# Design review: a nanobody against a bacterial copper-binding protein

The starting design is a 120-residue nanobody directed at a copper-binding protein from a Betaproteobacteria bacterium, possibly one domain of it. All structures here are computed, as is every judgment that a swap strengthens, weakens or preserves binding.

Target: MEMKGVGADKKSEAQSHKGIGTVKKIDPASGKVTIAHGPIATMKWPAMNMTFTVKDKALLGKFSQDKKVEFEFVEQGSDYLITSVK

Starting binder: QVQLQESGGGLVQPGGSLRLSCAASGSISKAYFWGWYRQDPGKGRELVALILKSGQEAYAGSVKGRFTISRDNAKNTVYLEMSSLKPEDTAVYYCNARLILRGSGTVTFWGQGTQVTVSS

Backbone model:
């Protein structure tokens, strides 16, 4: 069994980031939403298409194809988890 | 400890191509994020392309279709293939890797940067 980087390497504070973009794809089965977003300065991200994870099914239901959204997310390892949308 | 060393920058004419390499002197396979950033004159450092442990790639809109990020874990190397280069691509390009290290949490490593100059 390979040693996991668990325990002492977790930083529980995930900085929240805000984005604005247009929903390009929704995969309800996997909880993935692809958003063509504008620049996100706190991530040093330019405008690009990025796939985010939405774990909360009620939150996922607020996304629609081609809808412009304002969203918040946190970085958690290789996942970018959406925590709110309007 | 991971050290990143970029190579492949230089002077090129518009429409030209370059391949940037980022060699790691440690296990880059433990990284969950690999990225190329660039620093434009008068701006902060900005992401150009990323590749995640999951295999997801993403690109700045200004380079999508012209740049390709890839990695070769056997060689501990990340690449940026740049084609159809434009004067606005002129910048210092930095390689970046992010790892989760036991006892330290998330740790970010940067290369020293390599200059790309596209002269019109």
């Amino acid at each position: 069994m390979e040693m996991k980087g668990v325990g002492a390497d977790k930083k529980s504070e995930a900085q929240s980031h805000k984005g604005i973009g247009t929903v390009k794809k929704i995969d309800p089965a996997s909880g993935k939403v692809t958003i063509a977003h504008g620049p996100i300065a706190t991530m040093k991200w330019p405008a690009m298409n990025m796939t985010f994870t939405v774990k909360d099914k009620a939150l996922l239901g607020k996304f629609s194809q081609d809808k412009k959204v304002e969203f918040e997310f946190v970085e958690q390892g290789s996942d970018y988890l959406i925590t709110s949308v309007k | 400890q991971v050290q990143l060393q970029e190579s492949g920058g230089g002077l090129v004419q518009p429409g030209g191509s370059l391949r940037l390499s980022c060699a790691a002197s440690g296990s880059i396979s433990k990284a969950y994020f690999w990225g190329w950033y660039r620093q434009d004159p008068g701006k902060g450092r900005e992401l150009v392309a990323l590749i995640l442990k999951s295999g997801q790639e993403a690109y700045a809109g200004s380079v999508k279709g012209r740049f390709t990020i890839s990695r070769d874990n056997a060689k501990n190397t990340v690449y940026l293939e740049m084609s159809s280069l434009k004067p606005e691509d002129t910048a210092v390009y930095y390689c970046n890797a992010r790892l989760i290290l036991r006892g330290s949490g998330t740790v970010t490593f940067w290369g020293q940067g390599t200059q790309v100059t596209v002269s019109s």

Numbering is sequential along each chain, with no antibody scheme applied.

The binder lies against the target through CDR2 and the neighboring framework. Its L47, L50 and A58 cover a hydrophobic patch formed by target W45, M48 and M50, and its L52 rests on target Y80. Binder L47 and G61 make backbone hydrogen bonds with target K44 and A47, while CDR3 supplies a salt bridge from R98 to target E75. Each mutant is built on and compared with the reference, the best design so far. Swaps always refer to the binder.

## 1. Q56N

Q56, in CDR2, lies against target M50 and T51 and hydrogen-bonds to the T51 backbone. With Q56N, the binder is predicted to bind far less avidly, and no reliable pose emerges. Asparagine is one methylene shorter, so in this arrangement its amide may fall short of the target strand.

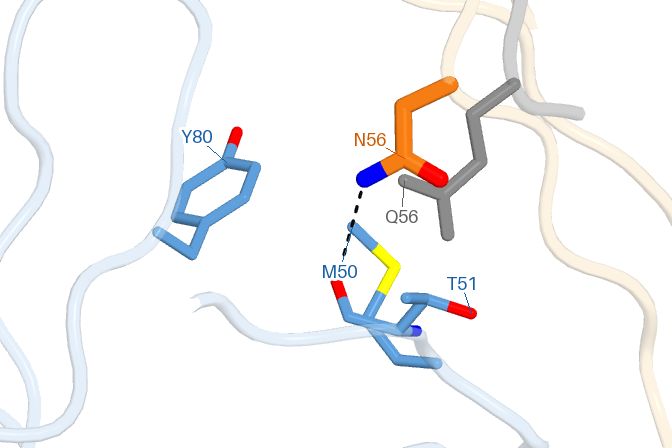
Q56N beside target M50, T51 and Y80, with the old side chain gray, the new one orange and target residues blue. These views use one predicted model apiece and draw its polar contacts as dashes; the text counts only contacts that most of the models share.

## 2. Y32L and G105A

Y32, in CDR1, rests on the target's G77–S78 loop, while G105 in CDR3 has no steady contact. For this variant, predicted binding deteriorates. The model cannot place the binder with confidence, leaving it unclear whether the leucine or a stiffer CDR3 is responsible.

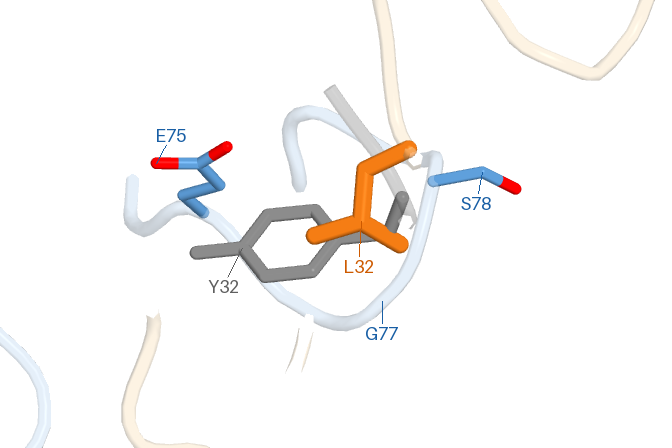
Y32L near target E75, G77 and S78.

## 3. L50Y and A58I

In CDR2, L50 sits on target W45 and M50, and A58 on target M48. Modelled binding worsens sharply, with no dependable pose. Both swaps add bulk over the same patch and may crowd it.

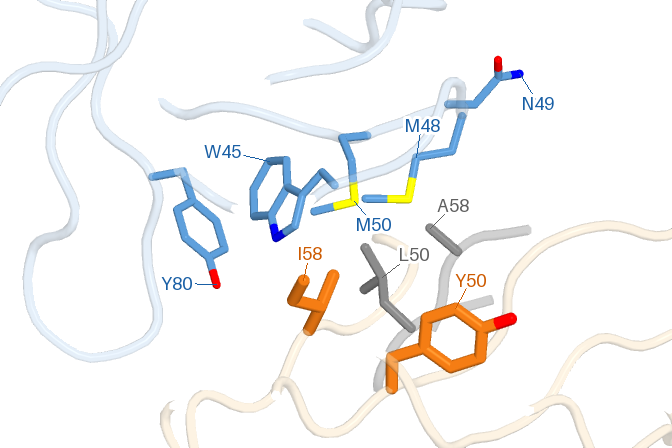
L50Y and A58I near target W45, M48 and M50.

## 4. Y32N and Q56N

These swaps replace the ring on target G77 and S78 and the glutamine bonded to target T51. Predicted affinity goes down steeply, and the pose is unresolved. Q56N alone does as much, so this says little about Y32N.

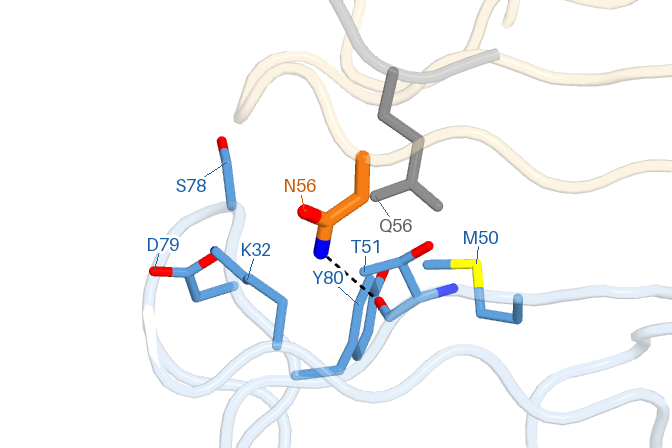
Q56N among target K32, M50, T51, D79 and Y80.

## 5. Q56N and I100L

The swap at the glutamine facing target M50 and T51 is paired with one at I100, a CDR3 residue without a steady partner. The binder is expected to bind less avidly. Its placement is again uncertain, and the shortened residue 56 is the likelier cause.

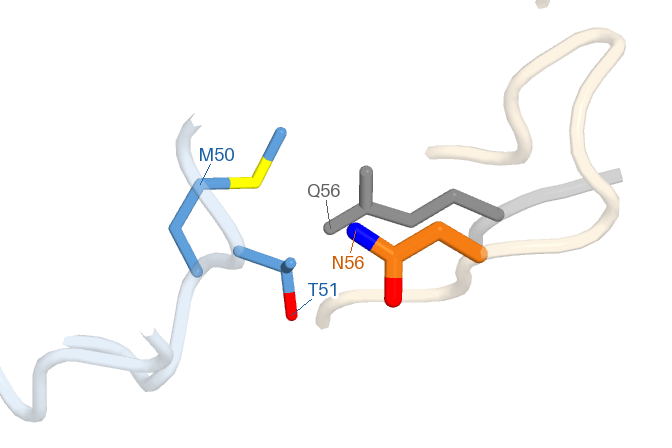
Q56N beside target M50 and T51.

## 6. L50Y and S104Q

L50 covers target W45 and M50, whereas S104 in CDR3 makes no lasting contact. Binding probably deteriorates in the model, which finds no convincing pose. Both mutants carrying L50Y lose ground, suggesting that a phenol ring fits this patch poorly, though neither tests it alone.

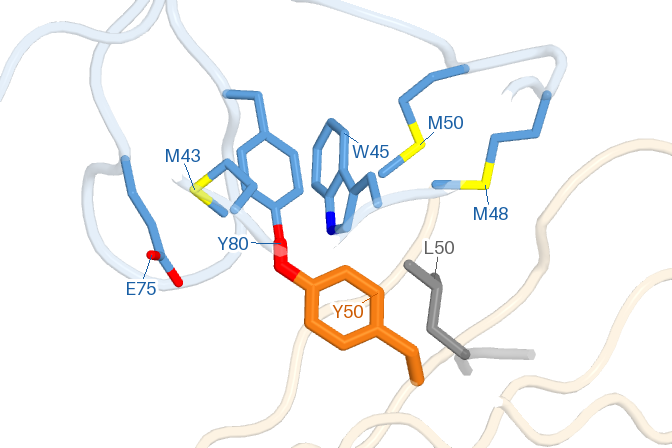
L50Y near target W45, M48, M50 and Y80.

## 7. Y59N and R102K

Y59, in CDR2, only grazes target A47 and M48, and R102 in CDR3 has no regular partner. Predicted binding holds. N59 brushes target M48 and N49, K102 stays free, and binder L52 picks up target S78. Neither original side chain seems to contribute much, and the reference stays.

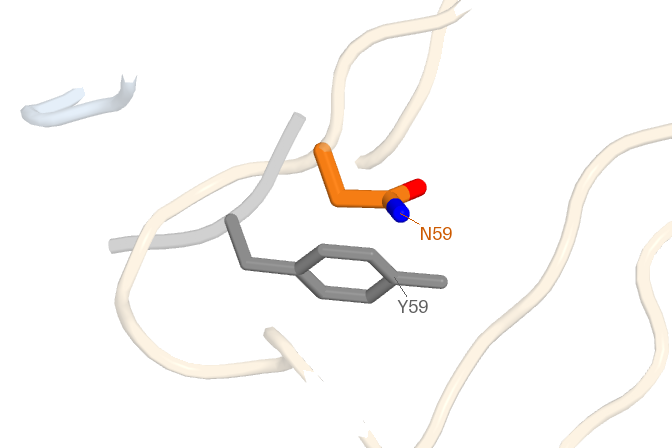
Y59N, with no target residue close enough to be drawn.

## 8. F33L

F33, in CDR1, makes only faint contact with target Y80. Under F33L, computed affinity falls a long way and no trustworthy pose remains. So light a contact does not explain the loss.

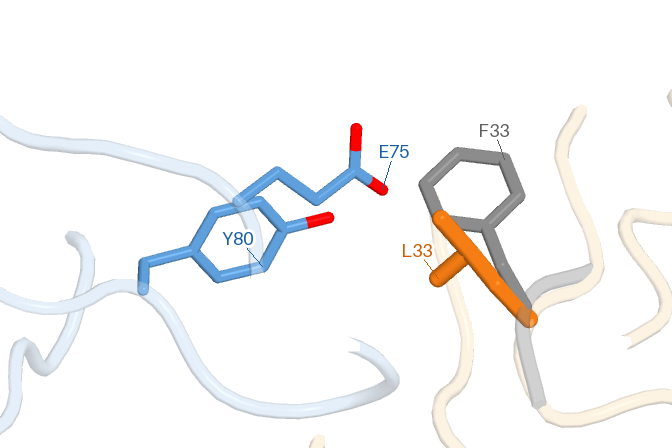
F33L laid onto the earlier design's pose, near target E75 and Y80.

## 9. G103L

G103, in CDR3, has no steady contact with the target. With G103L, the binder is predicted to bind much as before. The pose shifts, but the leucine finds no partner either, so its added surface apparently goes unused. The swap is not kept.

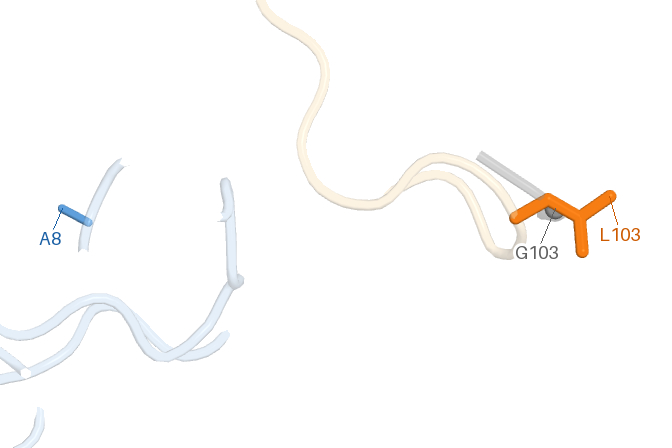
G103L near target A8.

## 10. L50D and Y59K

L50 lies on target W45 and M50, and Y59 skims target A47 and M48. Predicted binding deteriorates severely, and the binder has no reliable placement. A carboxylate against tryptophan and methionine would be costly to strip of water, making L50D the main suspect, although Y59K may contribute.

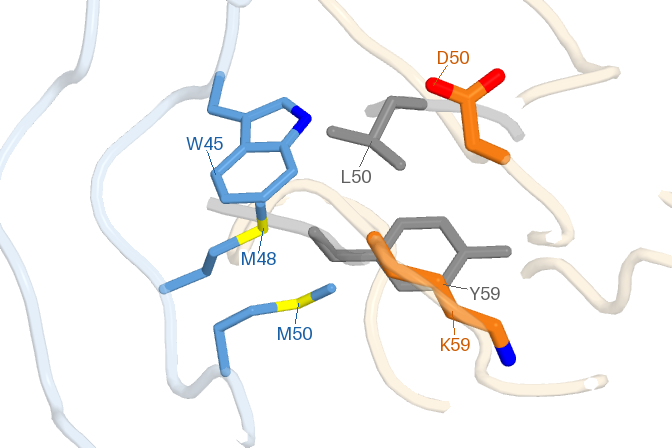
L50D and Y59K near target W45, M48 and M50.

## 11. Y32N and E57I

Y32 leans on target G77 and S78, while E57 in CDR2 has no consistent contact. Modelled binding improves, and this mutant becomes the reference. N32 only brushes the loop, I57 has no steady partner, and binder Y37 now meets target K44. These contacts do not explain the gain. Isoleucine may favor an extended CDR2 strand, but neither swap is isolated.

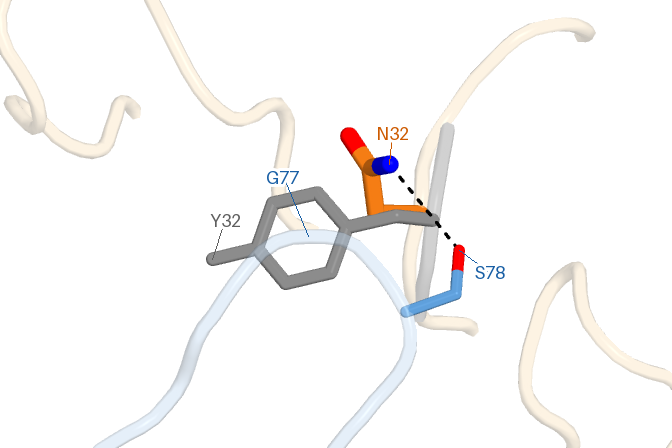
Y32N near target G77 and S78, with the old binder laid onto the new pose.

## 12. S104G and T106R

Neither CDR3 residue holds a steady contact in the reference. Predicted affinity goes up, and both swaps are carried forward. R106 lies along target E13 and hydrogen-bonds to its backbone, with G104 just reaching the same residue. Binder N32 settles onto target G77, and binder I100 onto target E75. A long cationic side chain plausibly suits these acidic surroundings, and glycine may help the loop turn.

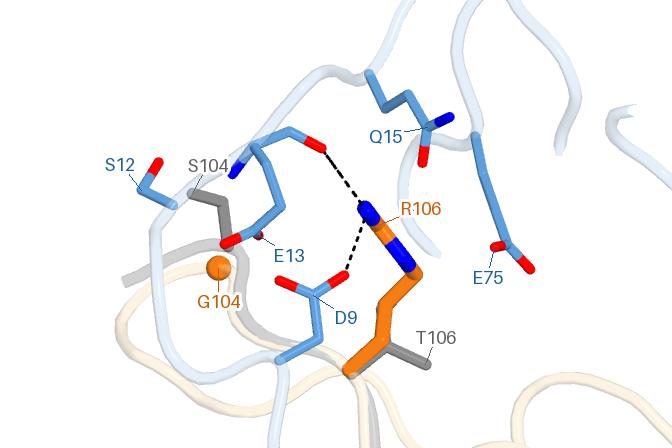
T106R and S104G near target D9, E13 and E75, with the old binder laid onto the new pose.

## 13. F33Q and A58G

F33 lightly touches target E75 and Y80, and A58 now only skims target M48, N49 and M50. The binder is expected to bind more avidly, making this the new reference.

The pose shifts. Q33 hydrogen-bonds to target Y80, which neither phenylalanine nor leucine could do with its side chain, and G58 may let the strands approach more closely. The credit cannot be divided. Binder L52 and S54 both gain target D79, the latter by a hydrogen bond. Binder L47 takes over target P46 from binder E46 but loses its backbone bond to target K44, and binder N32 eases off target G77.

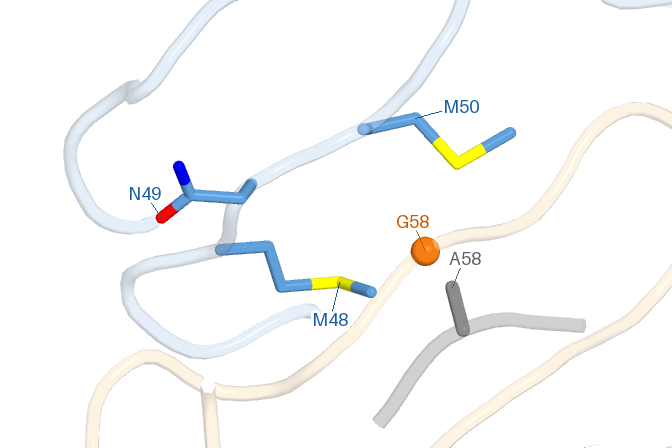
A58G beside target M48, N49 and M50.

## 14. N32D and G103A

N32 grazes target G77 and S78, and G103 remains free. For this variant, predicted binding deteriorates. D32 rests on target S78 and A103 finds no partner, while binder S54 loses its hydrogen bond to target D79. A new negative charge may be unwelcome near target E75 and D79, especially as position 103 earlier tolerates leucine.

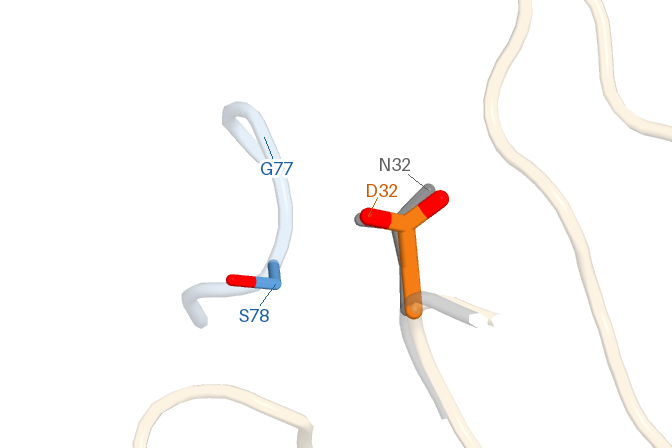
N32D beside target G77 and S78.

## 15. L50I and L52A

In the reference, L50 covers target W45 and M48, and L52 covers target D79 and Y80. Computed binding worsens greatly. I50 still sits on the patch and adds target M50, but A52 merely grazes target S78, and binder Q56 no longer rests on target T51. The gap left at position 52 is the likelier cause.

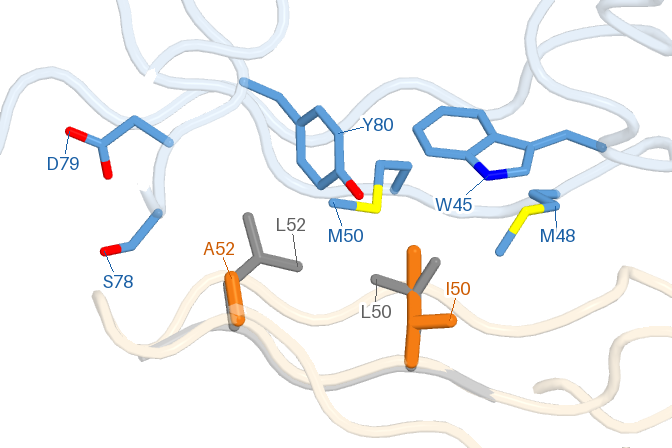
L50I and L52A near target W45, M48, M50, D79 and Y80.

## 16. Q56N

Q56 now lies against target T51 and F52, with hydrogen bonds to target T53 and the backbones of T51 and Y80. Under Q56N, predicted affinity goes up, and the swap joins the reference.

N56 hydrogen-bonds to target K32, T53 and D79 and nestles against K32 and T51. The same swap is very costly in the starting design. The intervening changes probably seat CDR2 so that a shorter amide fits this polar cluster, which shows why a swap can be worth retesting once the pose moves.

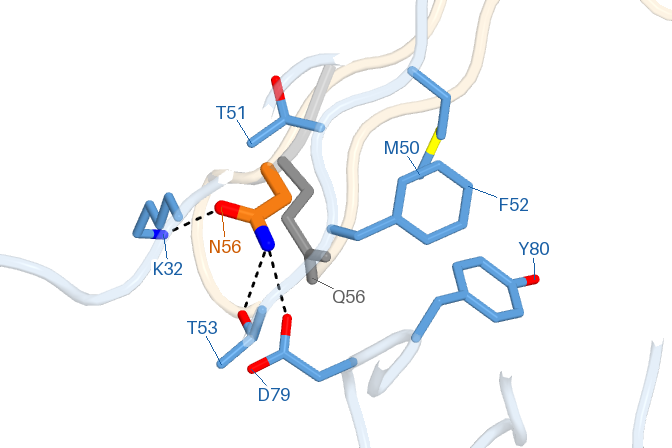
Q56N among target K32, T51, T53, D79 and Y80.

## 17. Q33P and R98S

Q33 hydrogen-bonds to target Y80, and R98 forms the salt bridge with target E75. With these swaps, the binder is predicted to bind less avidly. P33 scarcely reaches Y80, S98 has no steady partner, and binder I100 leaves target G77. Two polar anchors vanish together, and either could account for the decline.

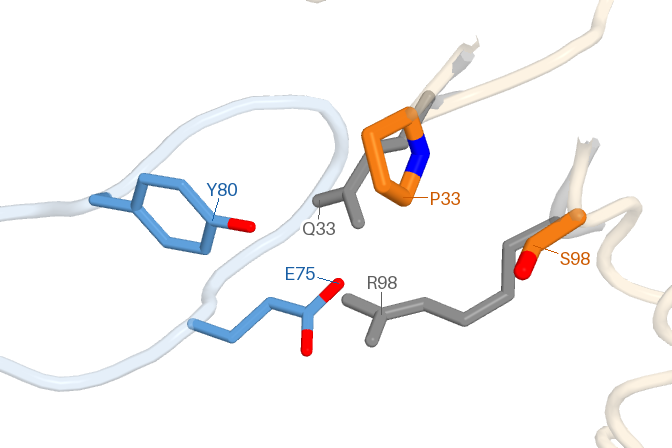
Q33P and R98S near target E75 and Y80.

## 18. L52S and R98I

L52 spans target M50, S78, D79 and Y80, while R98 pairs with target E75. Modelled binding deteriorates. S52 hydrogen-bonds to the target S78 backbone, and I98 finds no partner. Binder S54 moves against target D79, and binder N56 trades target K32 for Y80 and a bond to the T51 backbone. The new bonds seem not to repay the lost leucine surface and salt bridge.

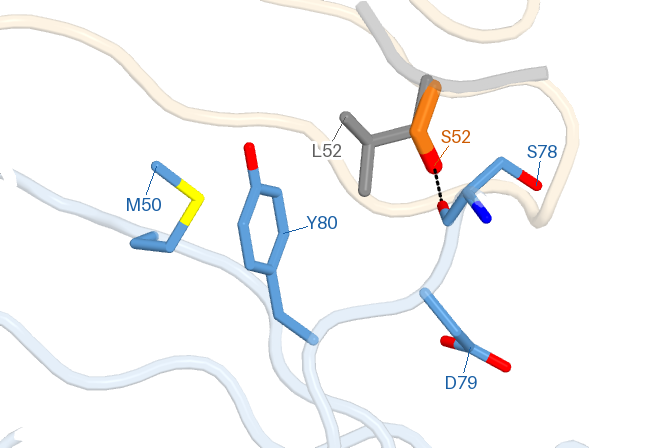
L52S near target M50, S78, D79 and Y80.

## 19. I100L

I100 rests on target G77. Predicted binding with I100L holds. Leucine makes the same contact, suggesting that branching matters little here, and the reference keeps isoleucine.

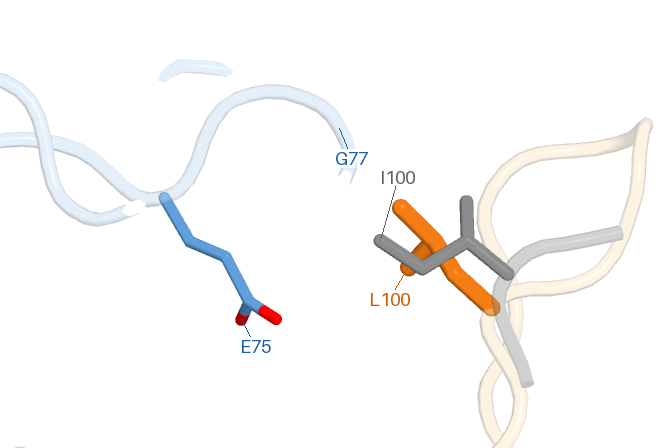
I100L near target E75 and G77.

## The resulting design

The best design is mutant 16, carrying Y32N, F33Q, Q56N, E57I, A58G, S104G and T106R. It is predicted to bind far better than the start, with a confidently modelled interface.

Final binder: QVQLQESGGGLVQPGGSLRLSCAASGSISKANQWGWYRQDPGKGRELVALILKSGNIGYAGSVKGRFTISRDNAKNTVYLEMSSLKPEDTAVYYCNARLILRGGGRVTFWGQGTQVTVSS

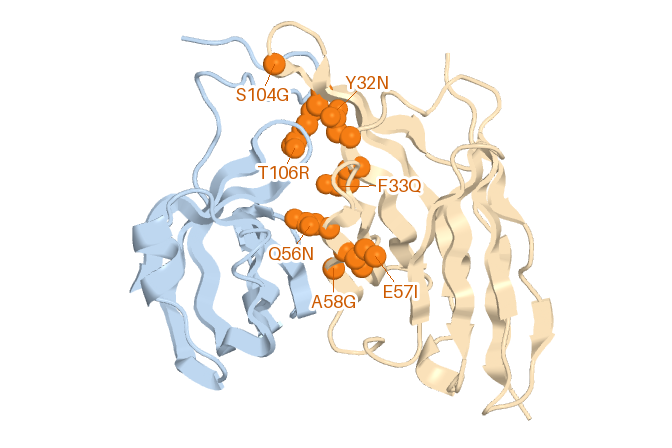
The whole final complex, with the target pale blue, the binder pale orange and side chains that differ from the start as orange spheres.

## What this target wants

The predictions favor a binder that runs along the target's A47–T51 stretch, with backbone hydrogen bonds from binder I57, Y59 and G61 to target T51, N49 and A47. Beside this pairing, medium-sized aliphatic side chains carry the hydrophobic contact: binder L47 and L50 on the target's W45, M48 and M50 patch, and binder L52 across target M50 and S78–Y80.

Around that core, they favor neutral polar groups. Binder Q33 bonds to target Y80, binder S54 to the target S78 backbone, and binder N56 to target K32, T53 and D79, although asparagine helps there only in the later pose. Positive charge suits target E75, which pairs with both binder R98 and R106 in the final model. Binder position 100 accepts isoleucine or leucine, and the swaps tried at 102 and 103 bring no predicted gain.

The predictions argue against leucine at binder position 33 in the starting pose. On the evidence of paired swaps, they also discourage tyrosine or aspartate at 50, a small residue at 52, added bulk at 58, an acid at 32 and removal of the arginine at 98.